# An antibody Fv against ribosomal protein eL27

A phenylalanine forms the very end of the large ribosomal subunit protein eL27, our target. It belongs to a site of loops and strands where nonpolar side chains lie among basic ones. All structures here are computed, so read every effect on binding as a prediction rather than a measurement.

Target sequence: MGKFMKPGKVVLVLAGRYSGRKAVIVKNIDDGTSDRPYSHALVAGIDRYPRKVTAAMGKKKIAKRSKIKSFVKVYNYNHLMPTRYSVDIPLDKTVVNKDVFRDPALKRKARREAKVKFEEKYKTGKNKWFFQKLRF

Starting design: VH: QVQLQQSGSEMARPGASVKLPCKASGDPYTVYLIHWVKQRHGHGPEWIGNILSLDGVTNYAEKFKNKVTLTVDRSSRTVYMHLSRLTSEDSAVYYCTRQQIRIGLYYWGQGTSLTVSS VL: DILMTQTPLSLPVSLGDQASISCRSSQNVVDDDGETFLEWYLQRPGQSPKLLIYKASNRASGVPDRFSGSGSGTDFTLKISRVEAEDLGIYYCFQSFLRPYTFGGGTKLEIK

Numbering is sequential along each chain. Binder residues are marked VH or VL, and each variant is built on the best design so far and compared with it.

## CDR-H1, CDR-L3 and CDR-H2

Problem: What does VH L33H do in CDR-H1?

Solution: Predicted affinity falls sharply, and the leucine stays. VH Leu33 rests against target Leu14 and Phe136, a nonpolar pair that probably suits a polar imidazole poorly. The variant cannot be placed reliably on the target, so the histidine's contacts are unknown.

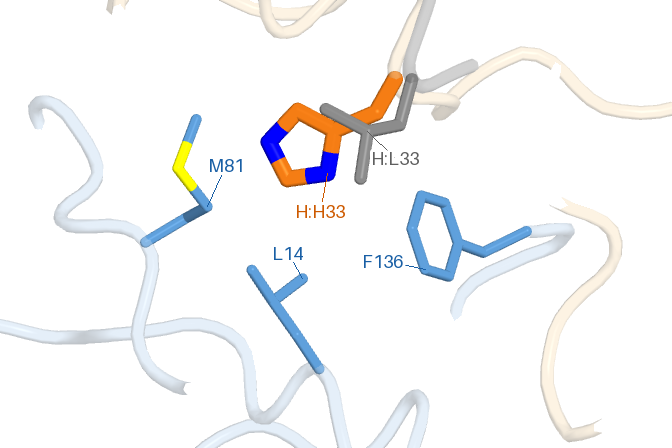
VH L33H is overlaid on the earlier design's pose, with the old side chain gray, the new one orange, and target Leu14, Met81 and Phe136 blue. The close-ups each come from a single predicted structure, whose polar contacts are dashed; the text counts only contacts that most of the models share.

Problem: How does VL L98E+R99L fare in CDR-L3?

Solution: It ranks far lower and is dropped. VL Leu98 only grazes target Asn76 and Asn78, while VL Arg99 lies against Asn78 and hydrogen-bonds to its side chain and backbone. A leucine side chain cannot make those bonds, and glutamate adds a negative charge next door. With no dependable model of this complex, neither mutation can be singled out.

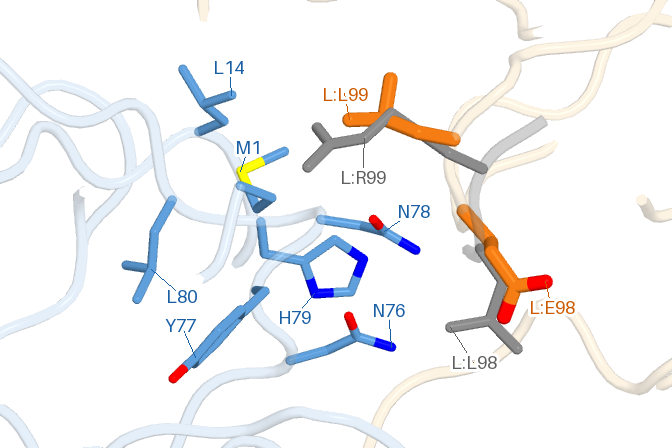
VL L98E+R99L is shown with target residues including Asn76, Asn78 and His79.

Problem: What follows when VH D55W + VL E35V replaces acidic residues in CDR-H2 and CDR-L1?

Solution: The variant is a poorer predicted binder, so both acids remain. VH Asp55 touches target Thr83 and hydrogen-bonds to the Arg84 backbone. Tryptophan spreads over target Thr83, Arg84 and Tyr85 but gives up that bond, while VL Val35 loses the glutamate's faint contact with target Gly16. VH Leu54 also leaves target Thr83, and VH Ile101 leaves Leu14. The lost bond may matter, but the mutations are not tested separately.

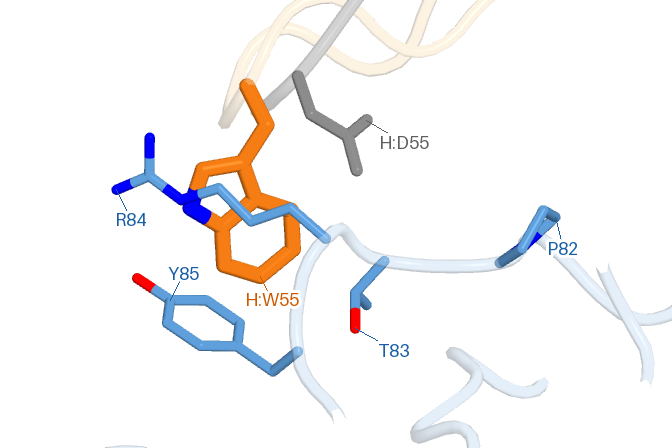
VH D55W appears beside target Pro82, Thr83, Arg84 and Tyr85.

## The CDR3 loops

Problem: Does VH Q99T, in CDR-H3, change the prediction?

Solution: The ranking is about the same, and the glutamine is retained. VH Gln99 merely brushes target Leu14, and the shorter threonine has no lasting contact. VH Ile101 also slips off Leu14, apparently at little cost.

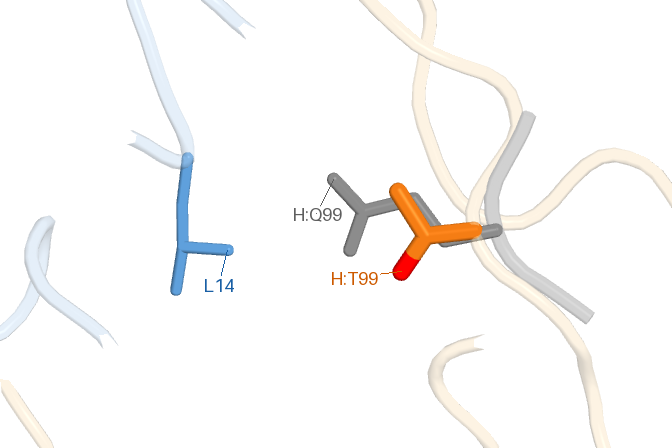
VH Q99T is drawn with target Leu14.

Problem: What is the effect of VL L98V alone?

Solution: The calculation disfavors it, and it is set aside. Valine skims target Asn76 and Asn78 just as leucine does. VH Ile101 loses target Leu14, but that also happens without penalty in the previous variant, so the contacts do not explain the result.

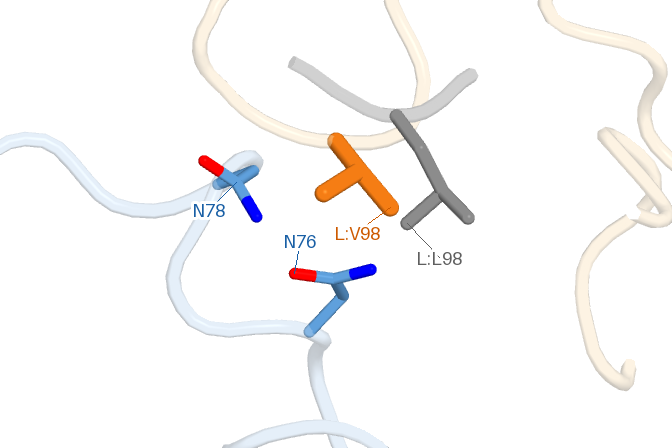
VL L98V is shown near target Asn76 and Asn78.

Problem: VH I101L moves a side-chain branch in CDR-H3. How does it rank?

Solution: It ranks higher and becomes the best design so far. Like isoleucine, leucine sits against target Leu14, Ser19 and Phe136. Elsewhere, VH Leu52 now reaches target Phe136, and VL Leu98 meets target Tyr38. Branching farther from the backbone may let this largely nonpolar patch settle more snugly.

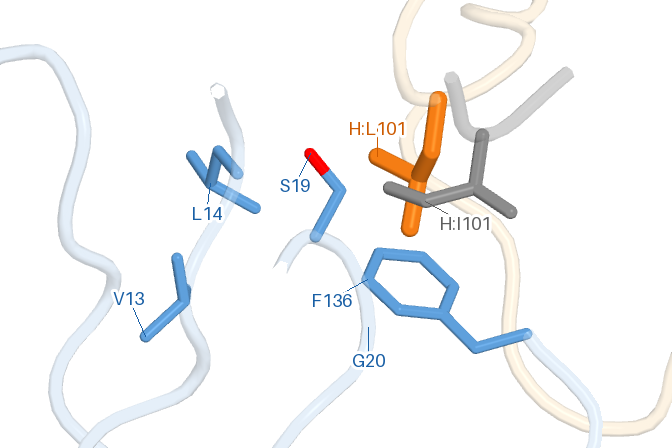
VH I101L appears among target Val13, Leu14, Ser19, Gly20 and Phe136.

Problem: What happens when VH Y106A removes an aromatic ring from CDR-H3?

Solution: Predicted affinity is essentially unchanged, and the mutation is not carried forward. Neither tyrosine nor alanine consistently touches the target, which probably explains the indifference.

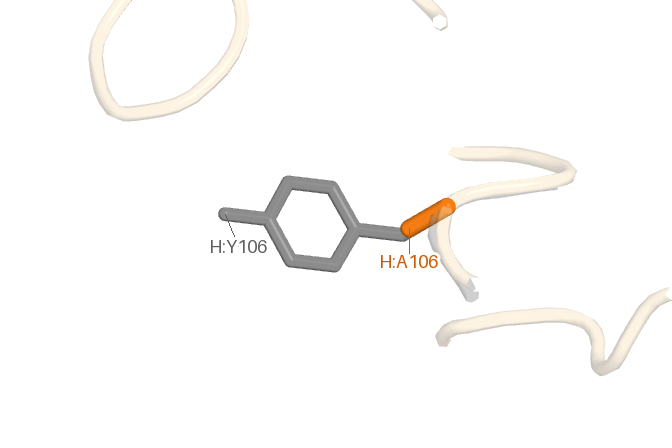
VH Y106A is shown with no target residue near enough to draw.

Problem: How does VH L101F compare with the newly installed leucine?

Solution: It is a much poorer predicted binder, so VH Leu101 stays. Phenylalanine keeps target Leu14, Ser19 and Phe136 and adds Gly20. New contacts appear elsewhere, including a salt bridge from VH Asp27 to target Arg135. However, VH Leu52 loses target Phe136, and VH Arg102 loses its hydrogen bond to the target Gly16 backbone. The ring may be too bulky and shift the surrounding loops, though the contacts alone do not account for so large a drop.

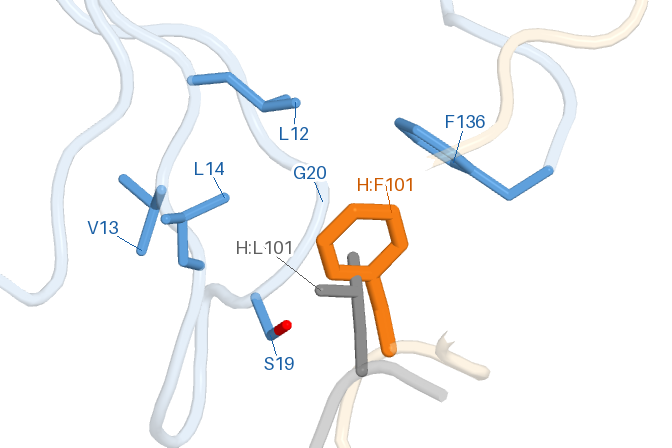
VH L101F is drawn with target residues including Leu14, Ser19, Gly20 and Phe136.

## The VL side of the interface

Problem: VL D32E lengthens an acidic side chain in CDR-L1. What results?

Solution: The two designs rank about level, and aspartate is kept. Either acid lies against target Arg36 and forms a salt bridge with it. The flexible arginine can presumably accommodate both lengths.

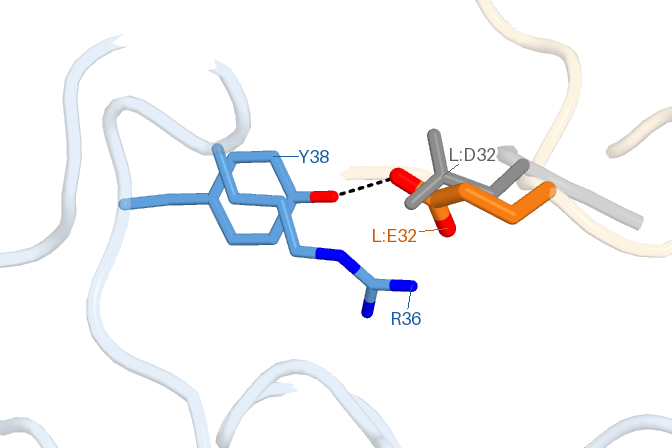
VL D32E appears with target Arg36 and Tyr38.

Problem: What does VL F97V do in CDR-L3?

Solution: It is expected to hurt binding greatly and is discarded. In the best design so far, VL Phe97 leans on target Tyr38, and its backbone hydrogen-bonds to target Asn76. With valine, the backbone bonds to Asn78 instead and the Tyr38 packing disappears. VL Leu98 also loses Tyr38, and the VL Ser96 backbone loses its bond to target His79. VL Asp32 gains a hydrogen bond to Tyr38, but that seems a poor substitute for a ring that may brace the whole loop.

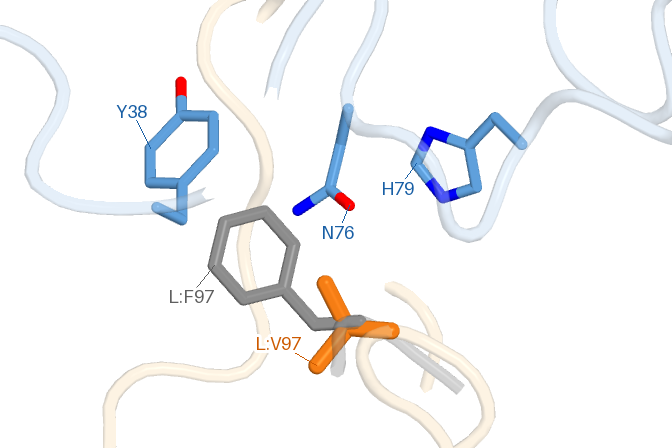
VL F97V is shown beside target Tyr38, Asn76 and His79.

Problem: How does the calculation treat VL F37L in CDR-L1?

Solution: The variant is disfavored, and phenylalanine remains. VL Phe37 spans target Ala15 and His79, whereas leucine reaches only His79. The bond from VH Arg102 to target Gly16 and the contact of VL Leu98 with target Tyr38 also go. A broad ring appears better able to bridge these separate target loops.

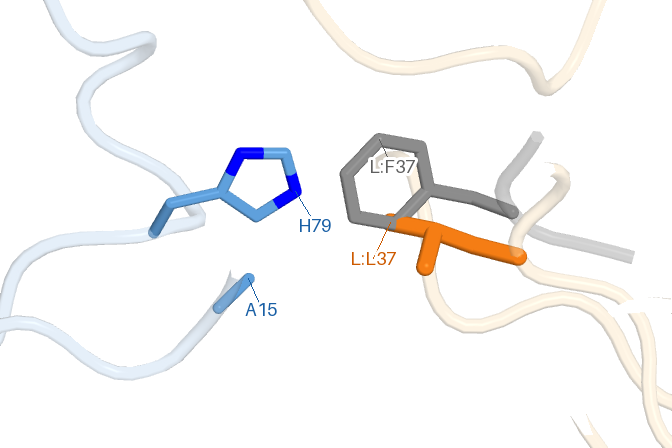
VL F37L is drawn with target Ala15 and His79.

Problem: VL R99F exchanges a charge for a ring in CDR-L3. What is the outcome?

Solution: Predicted affinity rises, and the mutation joins VH I101L. Phenylalanine still rests on target Asn78 but lacks the arginine's hydrogen bonds to it. VL Tyr101 and the VL Phe97 backbone gain bonds to Asn78, and VH Gln99 gains one to the target Leu14 backbone, although some VH contacts are lost. Neighbors thus seem able to satisfy the asparagine, and shedding a positive charge may also help against this basic target.

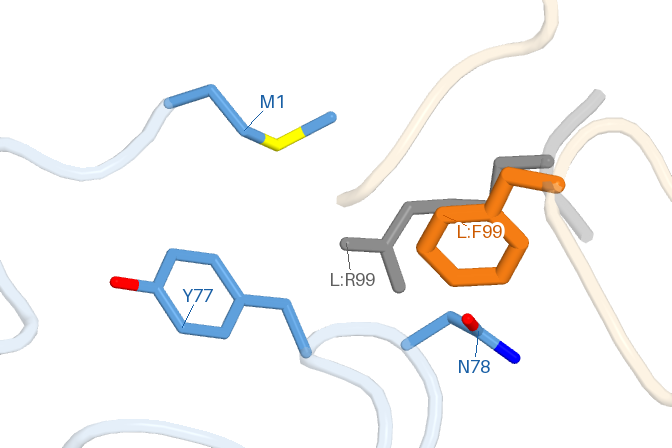
VL R99F appears near target Met1, Tyr77 and Asn78.

## The CDR1 loops and their neighbors

Problem: What comes of VH Y29S + VL L98N, in CDR-H1 and CDR-L3?

Solution: Predicted affinity falls steeply, and the pair is rejected. VH Tyr29 lies against target Arg135 and Phe136, which serine hardly reaches. VL Leu98, by now nestled against target Tyr38 and Asn76, gives way to an asparagine that only hydrogen-bonds to Asn76. Both mutations remove packing, and this variant alone cannot apportion the cost.

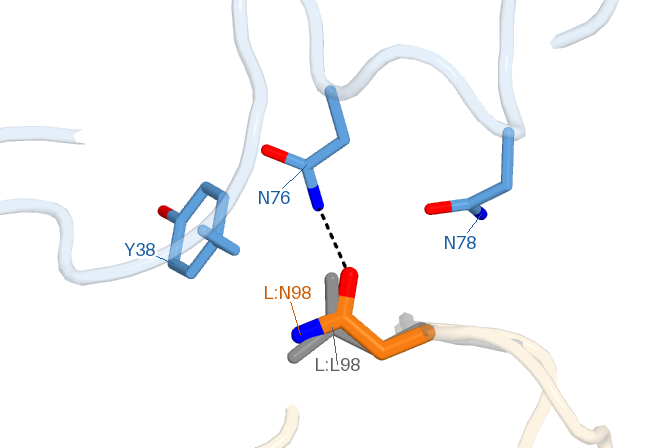
VL L98N is shown with target Tyr38, Asn76 and Asn78.

Problem: How does an amide fare in CDR-L1, with VL F37Q?

Solution: It ranks lower, leaving VL Phe37 in place. Glutamine holds target His79 but misses Ala15. VH Arg102 regains its bond to target Gly16, while VH Gln99 loses its bond to Leu14. Since polar and aliphatic replacements both lose Ala15, the ring's shape and reach are probably what count.

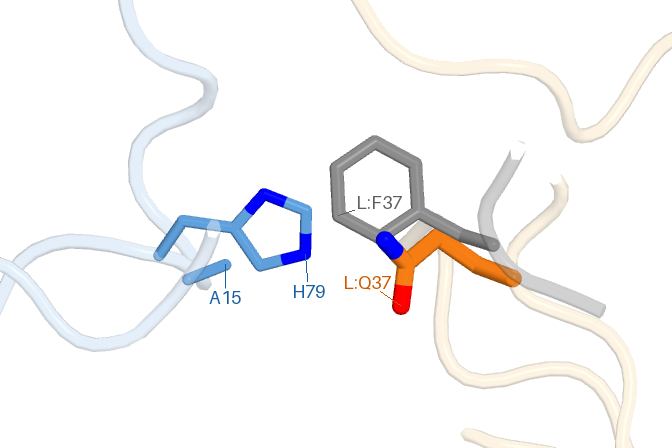
VL F37Q appears beside target Ala15 and His79.

Problem: What does VH Y29S+T58A do across CDR-H1 and CDR-H2?

Solution: The calculation favors it, and both mutations are kept. VH Ser29 only brushes target Arg135, but neighboring VH Thr30 now settles against Arg135 and Phe136, while VH Leu52 loses Phe136. VH position 58 has no persistent target contact before or after. Removing the tyrosine may make room for Thr30, though neither mutation is isolated. The result also points to VL L98N as the likelier liability in the earlier pairing.

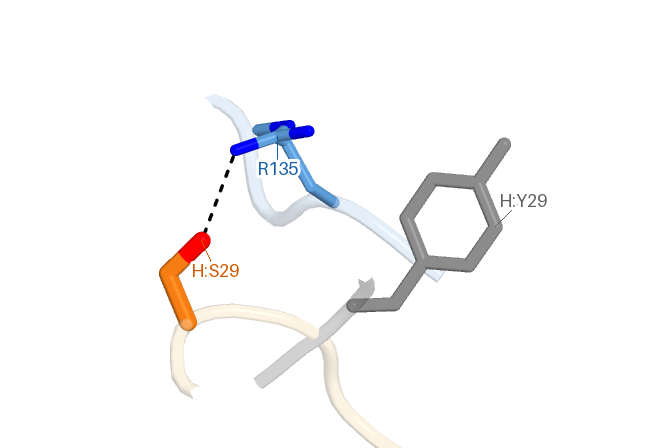
VH Y29S is shown with target Arg135, with the old binder overlaid on the new pose.

## The whole interface

The best design overall carries VH Y29S+T58A+I101L and VL R99F. It ranks far above the start, and its interface is modeled with confidence.

Final design: VH: QVQLQQSGSEMARPGASVKLPCKASGDPSTVYLIHWVKQRHGHGPEWIGNILSLDGVANYAEKFKNKVTLTVDRSSRTVYMHLSRLTSEDSAVYYCTRQQLRIGLYYWGQGTSLTVSS VL: DILMTQTPLSLPVSLGDQASISCRSSQNVVDDDGETFLEWYLQRPGQSPKLLIYKASNRASGVPDRFSGSGSGTDFTLKISRVEAEDLGIYYCFQSFLFPYTFGGGTKLEIK

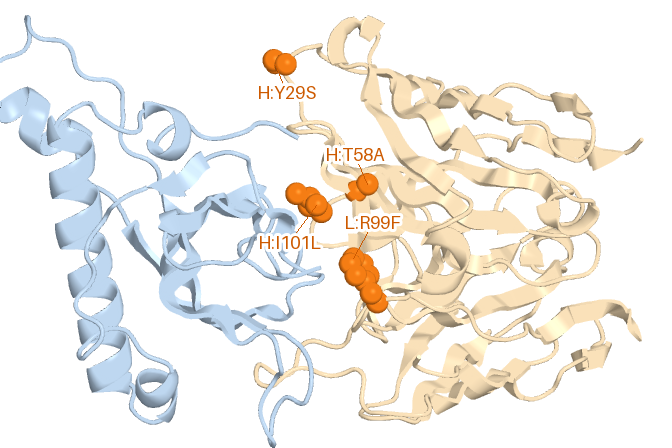
The final complex shows the target in pale blue, the binder in pale orange, and side chains that differ from the start as orange spheres.

Around target Leu14, Ser19 and Phe136, the predictions favor medium-sized nonpolar side chains: leucine at VH 33 and VH 101. Serine at VH 29 is favored when paired with VH Ala58, with VH Thr30 covering the target's C-terminus.

On the other chain they favor phenylalanine at VL 37 across target Ala15 and His79, at VL 97 against Tyr38, and at VL 99 against Asn78, with leucine retained at VL 98. Either acid at VL 32 serves target Arg36. The model also pairs VL Asp33 with target Lys73 and VH Asp55 with Arg84, though neither is tested alone.

The predictions argue against histidine at VH 33, a bulky ring at VH 101, a shorter or polar residue at VL 98, and loss of the ring at VL 37 or VL 97. They appear to reward a close fit more than added bulk.